How does a binder grip a site made almost entirely of loops, where hydrophobic side chains lie among charged groups and backbone that needs hydrogen-bond partners? That is the problem posed to a nanobody by this pentapeptide repeat protein from Oscillatoriales.

Target sequence: MKANGSKKSFFINLKGADLTNANLAGINLGKADLEHAIFEGANLQDADFSQVRNLRVSQIKQAVNWQSARYHQSLQQELGIANY

Starting nanobody: QVQLVESGGGSVQAGGSLRLSCAASGNTSNIDVLGWFRQAPGKEREGVAALIKKIGFAYYADSVKGRFTVSLDNAKNTVYLQMNSLKPEDTALYYCAAVVSYYVGGSSYRGYDQYWGQGTQVTVSA

Computed backbone of the complex, before any changes:
């Protein structure tokens, strides 16, 4: 078994997860599926969501400190935080 | 950098219980998520439960909610899956998995690695 880049990847299922007010500062959830997950009041300071799946702008904007987190480039543009 | 070793699988009749263990070793301080997923014969792998370590948040797939409980013993770096009220459809190879984060190249960007164990078989007979 390889220590890194194992032959099988897993994608954590967090669909519909209620993360209301959760402190997610600095977290990396890998390629987790966040469809319909609830981020109201959650702290996203410096979180890395660049690899997560099915995350939408409406979910992100309910969180606090979301501007400092990392996202896919397409989400960055939708959120108005992309550098030009 | 992280090794995961599952144990606790076996055969049980419907309605029974099993407790799976996943011992993590190596550089475990950077683990962000510990999870369980399963693959039944002829089915795609599916996530069963996950624990976000920093906040102690546990998530469960709808098919197991109310029957399975994930927990962590930080002192032993061991995550457990308590499986109650088992059904034949819970029969699968169960895998422990971890998401580990790190800083890339002295920058503020974070990378991640995924690790998983070799699996432990759970068989539930009617």
């Amino acid at each position: 078994m390889k220590a890194n880049g194992s032959k099988k990847s897993f994608f954590i299922n967090l669909k519909g997860a209620d993360l209301t007010n959760a402190n997610l500062a600095g977290i990396n959830l890998g390629k987790a599926d966040l469809e319909h997950a609830i981020f109201e009041g959650a702290n996203l300071q410096d979180a890395d969501f660049s690899q997560v799946r099915n995350l939408r702008v409406s979910q992100i904007k309910q969180a606090v400190n979301w501007q400092s987190a990392r996202y896919h480039q397409s989400l960055q543009q939708e959120l108005g935080i992309a550098n030009y | 950098q992280v090794q995961l070793v599952e144990s606790g699988g076996g055969s049980v009749q419907a309605g029974g219980s099993l407790r799976l263990s996943c011992a993590a070793s190596g550089n475990t301080s950077n683990i962000d998520v510990l999870g369980w997923f399963r693959q039944a014969p002829g089915k795609e792998r599916e996530g069963v439960a996950a624990l976000i370590k920093k906040i102690g948040f546990a998530y469960y797939a709808d098919s197991v909610k109310g029957r399975f409980t994930v927990s962590l013993d930080n002192a032993k770096n061991t995550v457990y899956l308590q499986m109650n009220s088992l059904k034949p459809e819970d029969t699968a190879l169960y895998y422990c998995a971890a998401v580990v984060s790190y800083y890339v190249g002295g920058s503020s960007y974070r990378g991640y690695d995924q690790y998983w164990g070799q699996g432990t078989q759970v068989t539930v007979s009617a």

All structures, and every gain, loss or preservation of binding, are computed rather than measured. Each variant is compared with its parent, the best design so far. Replacements are always in the nanobody, which is numbered sequentially.

What do R110Q and Y112R do in CDR3? R110 hydrogen-bonds to the backbone of target G26, and Y112 lies against target N28, G30, K31 and Q51.

Result: The variant is less likely to bind, by the model. It cannot be placed reliably on the target, so contacts offer no explanation.

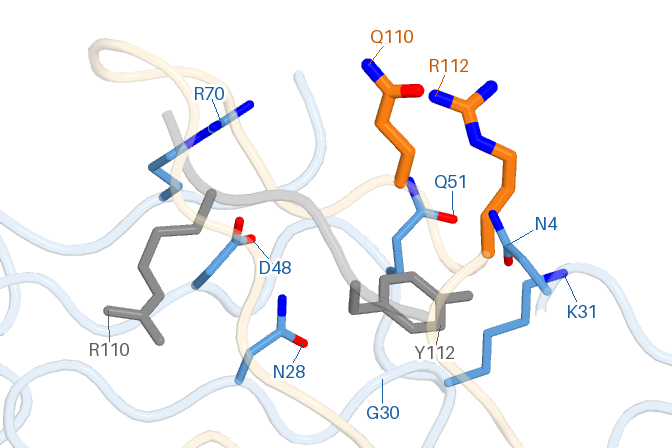
R110Q and Y112R overlaid on the parent's pose near target N28, G30, K31 and Q51, with old side chains gray, new ones orange and target residues blue. Throughout, dashed lines are the polar contacts of just the one model drawn; the text counts only contacts that most of the models share.

What about S101L with Y109W? S101 grazes target N28, while Y109 rests on target R70.

Result: Binding is predicted to be much less likely, and the pose is uncertain. The larger side chains may be hard to accommodate.

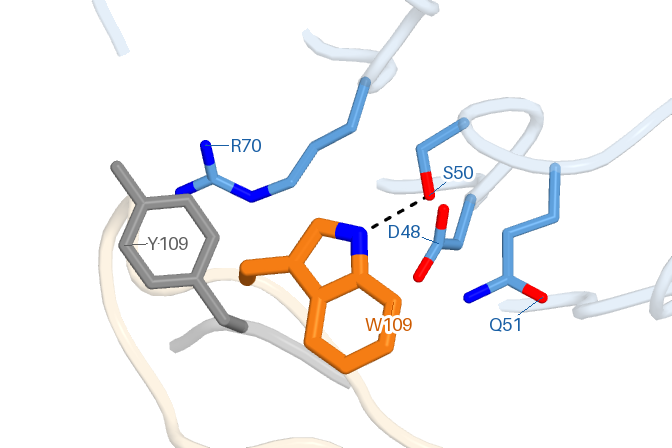
Y109W beside target D48, Q51 and R70.

How do F57W and R110Y fare? F57, in CDR2, covers target A17, D18 and L19, and R110 bonds to the target's G26 backbone.

Result: The pair is predicted to be neutral, and the parent stays. W57 keeps those contacts and adds a hydrogen bond to the D18 backbone, but Y110 only brushes the target and binder Y59 loses its bond to target K15. Gains and losses may cancel.

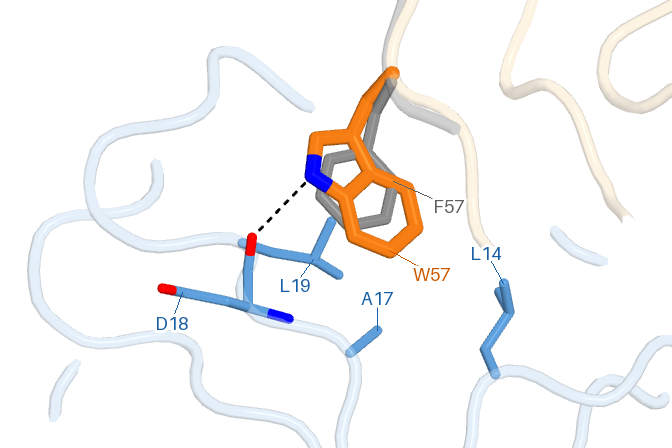
F57W with target A17, D18 and L19.

What follows from D32N and Y112F? D32, in CDR1, touches target I27 and bonds to the N28 backbone; Y112 spans target N28, G30, K31 and Q51.

Result: This variant is predicted to bind far more tightly and becomes the parent. Both residues keep their contacts, while binder G47 and Y59 gain hydrogen bonds to target N13 and binder I52 reaches target L14. Shedding a charge and a hydroxyl may make burial cheaper, though neither replacement can be credited alone.

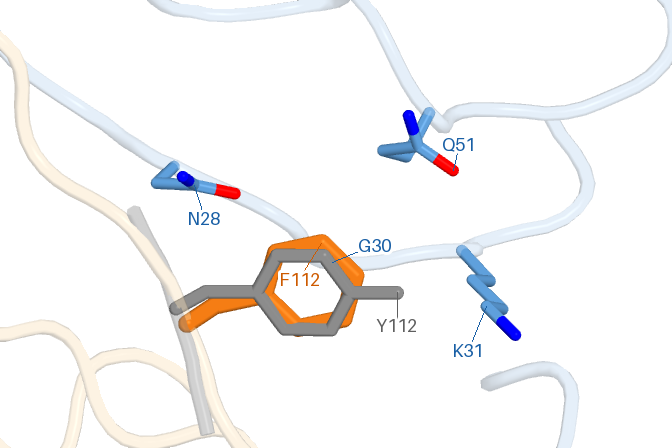
Y112F among target N28, G30, K31 and Q51.

Do A97I and G111Q alter binding? A97 sits against target F10, and G111 skims target N28.

Result: Together they are predicted to be deleterious. I97 touches target F10 and I12, while Q111 finds no lasting partner. Binder F37 loses target F11 and I12, suggesting that the isoleucine displaces existing packing.

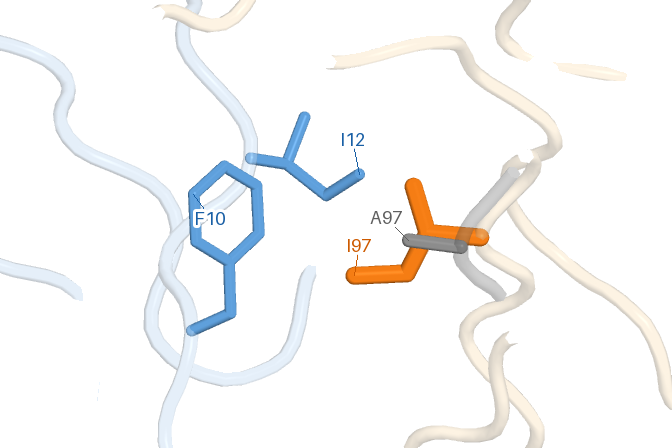
A97I next to target F10 and I12.

What happens with F57L and S101N? F57 lies across target A17, D18 and L19, and S101 lightly touches target N28.

Result: The variant is predicted to bind much more weakly. L57 retains only target L19, and N101 makes glancing contacts. Leucine probably cannot cover the stretch that a ring does, although S101N may share the blame.

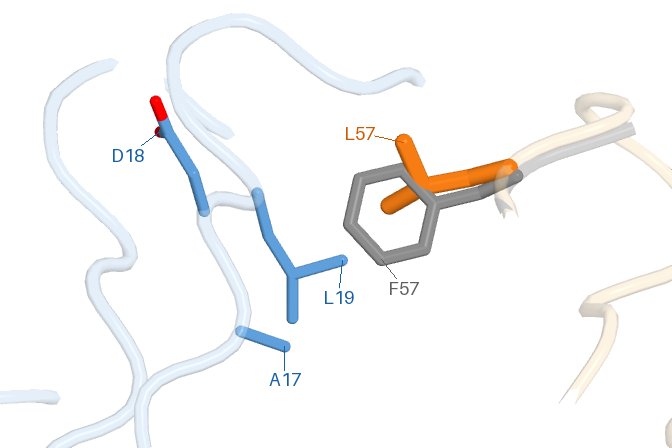
F57L with target A17, D18 and L19.

And S108P with Q114E? S108 has no steady partner, whereas Q114 packs against target F10 and bonds to its backbone.

Result: Predicted to be beneficial, both replacements are carried forward. E114 keeps the packing without the bond, and P108 grazes target D46. Binder Y109 gains target D46, D48 and a hydrogen bond to the S68 backbone, perhaps because proline steadies the loop.

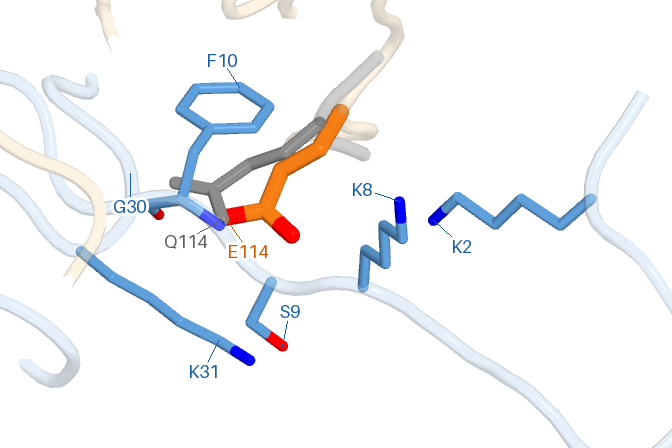
Q114E near target K2, K8, F10 and K31.

What is the effect of K54L and F112T? K54 bonds to the backbone of target A25, and F112 covers target N28, G30, K31 and Q51.

Result: Much weaker binding is predicted. L54 merely brushes target N23, and T112 holds only target N28. Losing the bond, the ring's broad surface or both is the likely cost.

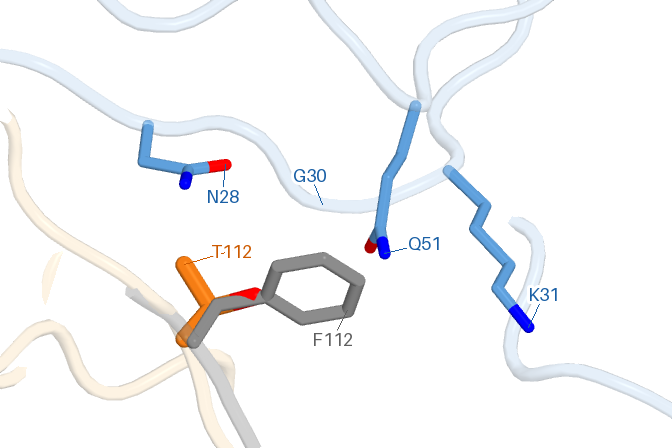
F112T among target N28, G30, K31 and Q51.

How does R110K with E114I compare? The R110 backbone now bonds to target N28, and E114 rests on target F10.

Result: The pair is predicted to be strongly deleterious. Both new residues make only faint contact, and binder F37, F57 and Y109 each lose some packing, which suggests a general loosening.

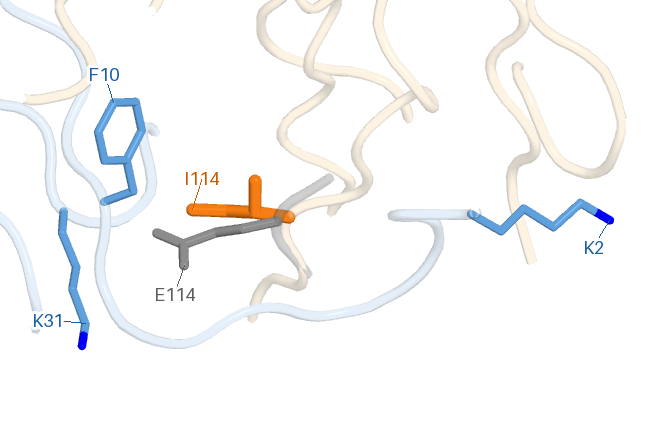
E114I near target K2, F10 and K31.

What comes of Y59M and Y103P? Y59 lies along target N13, L14, K15 and A17, bonding to N13 and the K15 backbone. Y103 makes no sustained contact.

Result: The variant is predicted to bind more tightly and takes over as parent. M59 packs against target L14, K15 and A17 without those bonds, P103 stays off the target, and binder I52 gains contact with target L29. A flexible nonpolar side chain or a stiffer CDR3 might help, but the contacts do not settle it.

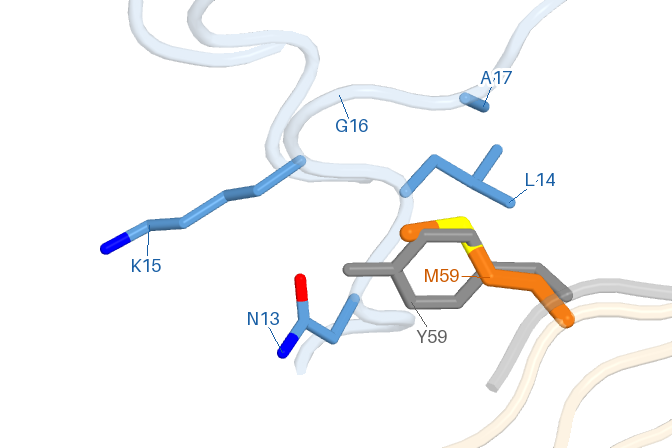
Y59M along target N13, L14, K15 and A17.

What do Y109H and G111S bring? Y109 meets target D46, D48, A69 and R70 and bonds to the S68 backbone; G111 skims target N28.

Result: Predicted binding is essentially unchanged, and neither is kept. H109 reproduces the tyrosine's contacts, bond included, and S111 remains marginal. A smaller polar ring seems able to do the same job.

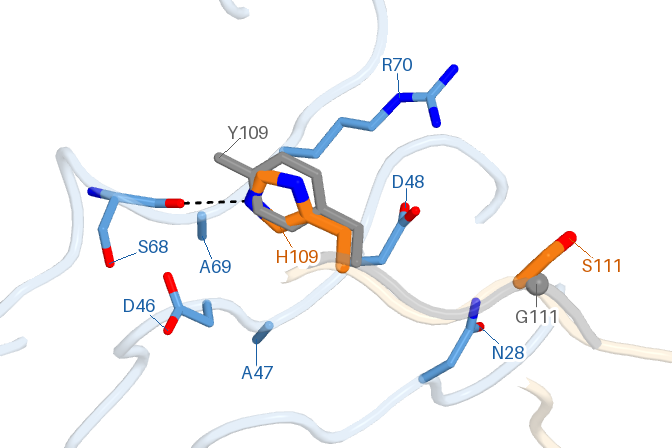
Y109H and G111S with target N28, D46, D48, S68 and R70.

What if V99T accompanies R110T? V99 lightly touches target I12, N28, L29 and G30, and the R110 backbone bonds to target N28.

Result: By the model, this variant is far less likely to bind. T99 meets target F10 and T110 bonds to target N28 and D48, but the nanobody shifts, and its V33 and I52 leave target L29. The new bonds apparently cannot repay the lost hydrophobic packing.

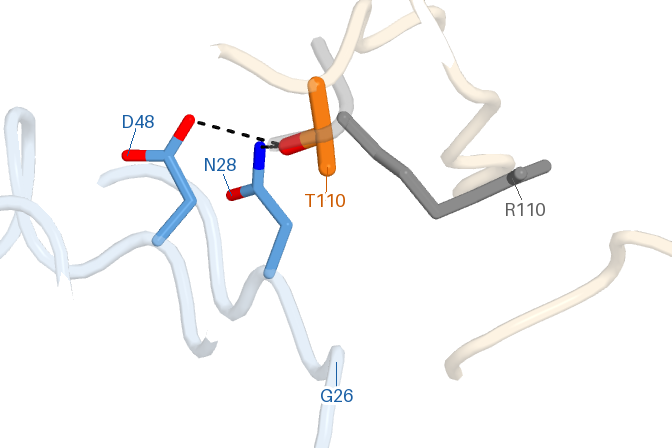
R110T beside target G26, N28 and D48.

How does CDR2 respond to I52Y and I55V? I52 sits against target L14 and L29, while I55 grazes target L19, A22, N23 and L24.

Result: The replacements are predicted to be highly deleterious, and no dependable pose emerges. Tyrosine may be too bulky beside the two leucines, but that is conjecture.

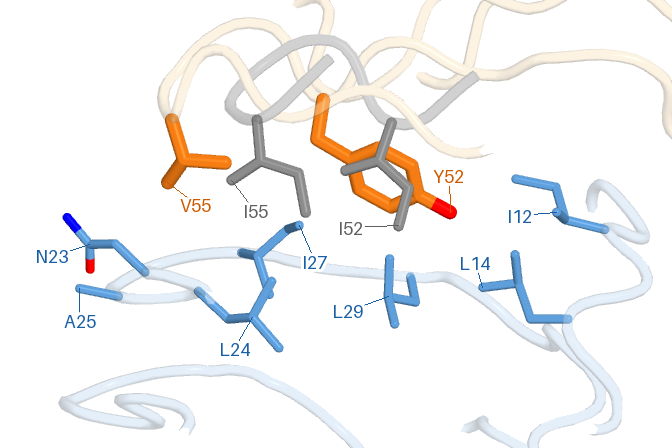
I52Y and I55V near target L14, N23, L24 and L29.

Where do A50I and F57Y lead? A50 just reaches target I12 and L14, and F57 rests on target A17 and L19.

Result: The predicted effect is neutral, so the parent stands. I50 packs against target I12 and L14, and Y57 adds target D18, bonding to its backbone. Packing lost by binder V33, F37 and M59 may offset this.

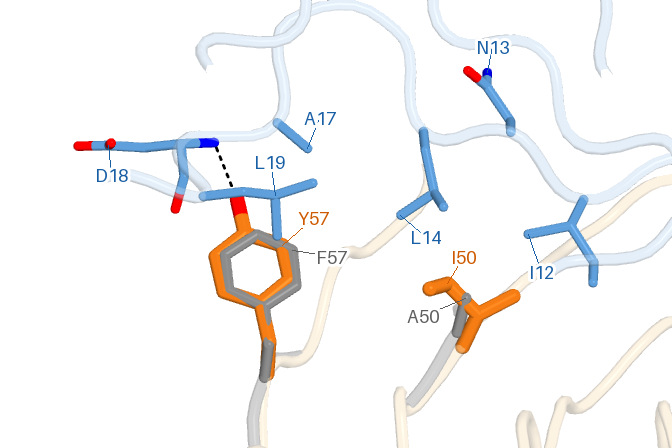
A50I and F57Y with target I12, L14, A17, D18 and L19.

What about V99T paired with F112Y? V99 skims target I12, N28, L29 and G30; F112 covers target N28, G30, K31 and Q51.

Result: The nanobody is predicted to bind far more weakly. Its pose shifts, T99 only grazes target I12, and Y112 keeps just target N28 and G30. Both variants containing V99T shift, hinting that a hydroxyl suits this position poorly, though neither isolates it.

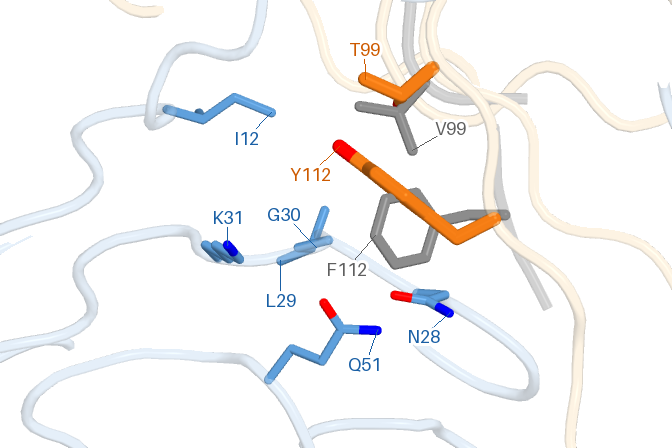
V99T and F112Y among target I12, N28, G30, K31 and Q51.

How do P108Y and Y109T fare? P108 brushes target D46, and Y109 engages target D46, D48, S68, A69 and R70.

Result: Weaker binding is predicted. Y108 finds target R70 and Y84, but T109 scarcely reaches target D48 and R70 and lacks the bond to S68. Threonine is probably too short to stand in for the ring.

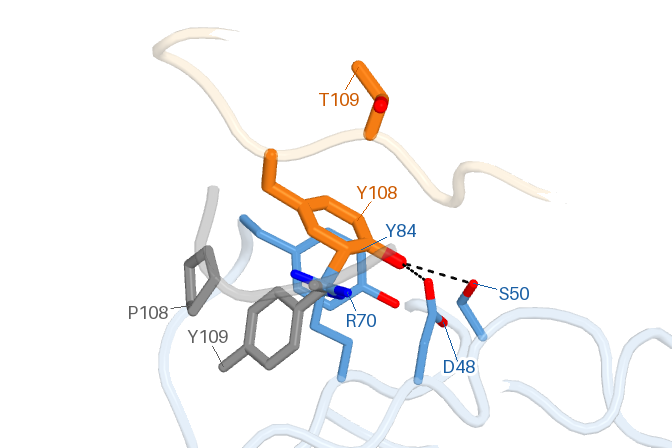
P108Y and Y109T near target D48, R70 and Y84, with the parent overlaid on the variant's pose.

Which design comes out best? It carries D32N, Y59M, Y103P, S108P, Y112F and Q114E, and is predicted to bind far more tightly than the start, with a confidently modelled interface.

Final sequence: QVQLVESGGGSVQAGGSLRLSCAASGNTSNINVLGWFRQAPGKEREGVAALIKKIGFAMYADSVKGRFTVSLDNAKNTVYLQMNSLKPEDTALYYCAAVVSYPVGGSPYRGFDEYWGQGTQVTVSA

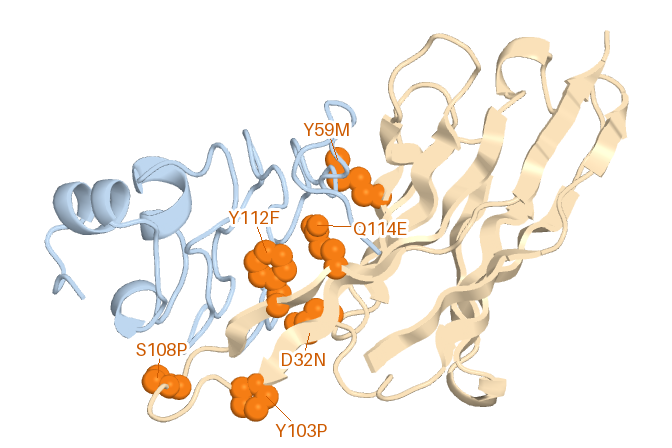
The whole final complex, with the target pale blue, the nanobody pale orange and side chains that differ from the start as orange spheres.

What does this target want from a binder? The predictions favor nonpolar cover for target F10, I12, L14 and L29, supplied by binder V33, F37, I52, M59 and W116. They also favor three rings on the binder: an aromatic at 57 over target A17 and L19, phenylalanine at 112 against target N28, G30, K31 and Q51, and tyrosine or histidine at 109 beside target D48 and R70. Binder N32, K54 and Y109 add hydrogen bonds to the target backbone, and the R110 backbone bonds to target N28. Prolines at binder positions 103 and 108 accompany predicted gains.

Because replacements come in pairs, the warnings are tentative. In the binder, the predictions disfavor trading those rings for leucine or threonine, adding bulk at 52, 97 or 101, making 99 polar, and gaining hydrogen bonds at the expense of hydrophobic packing.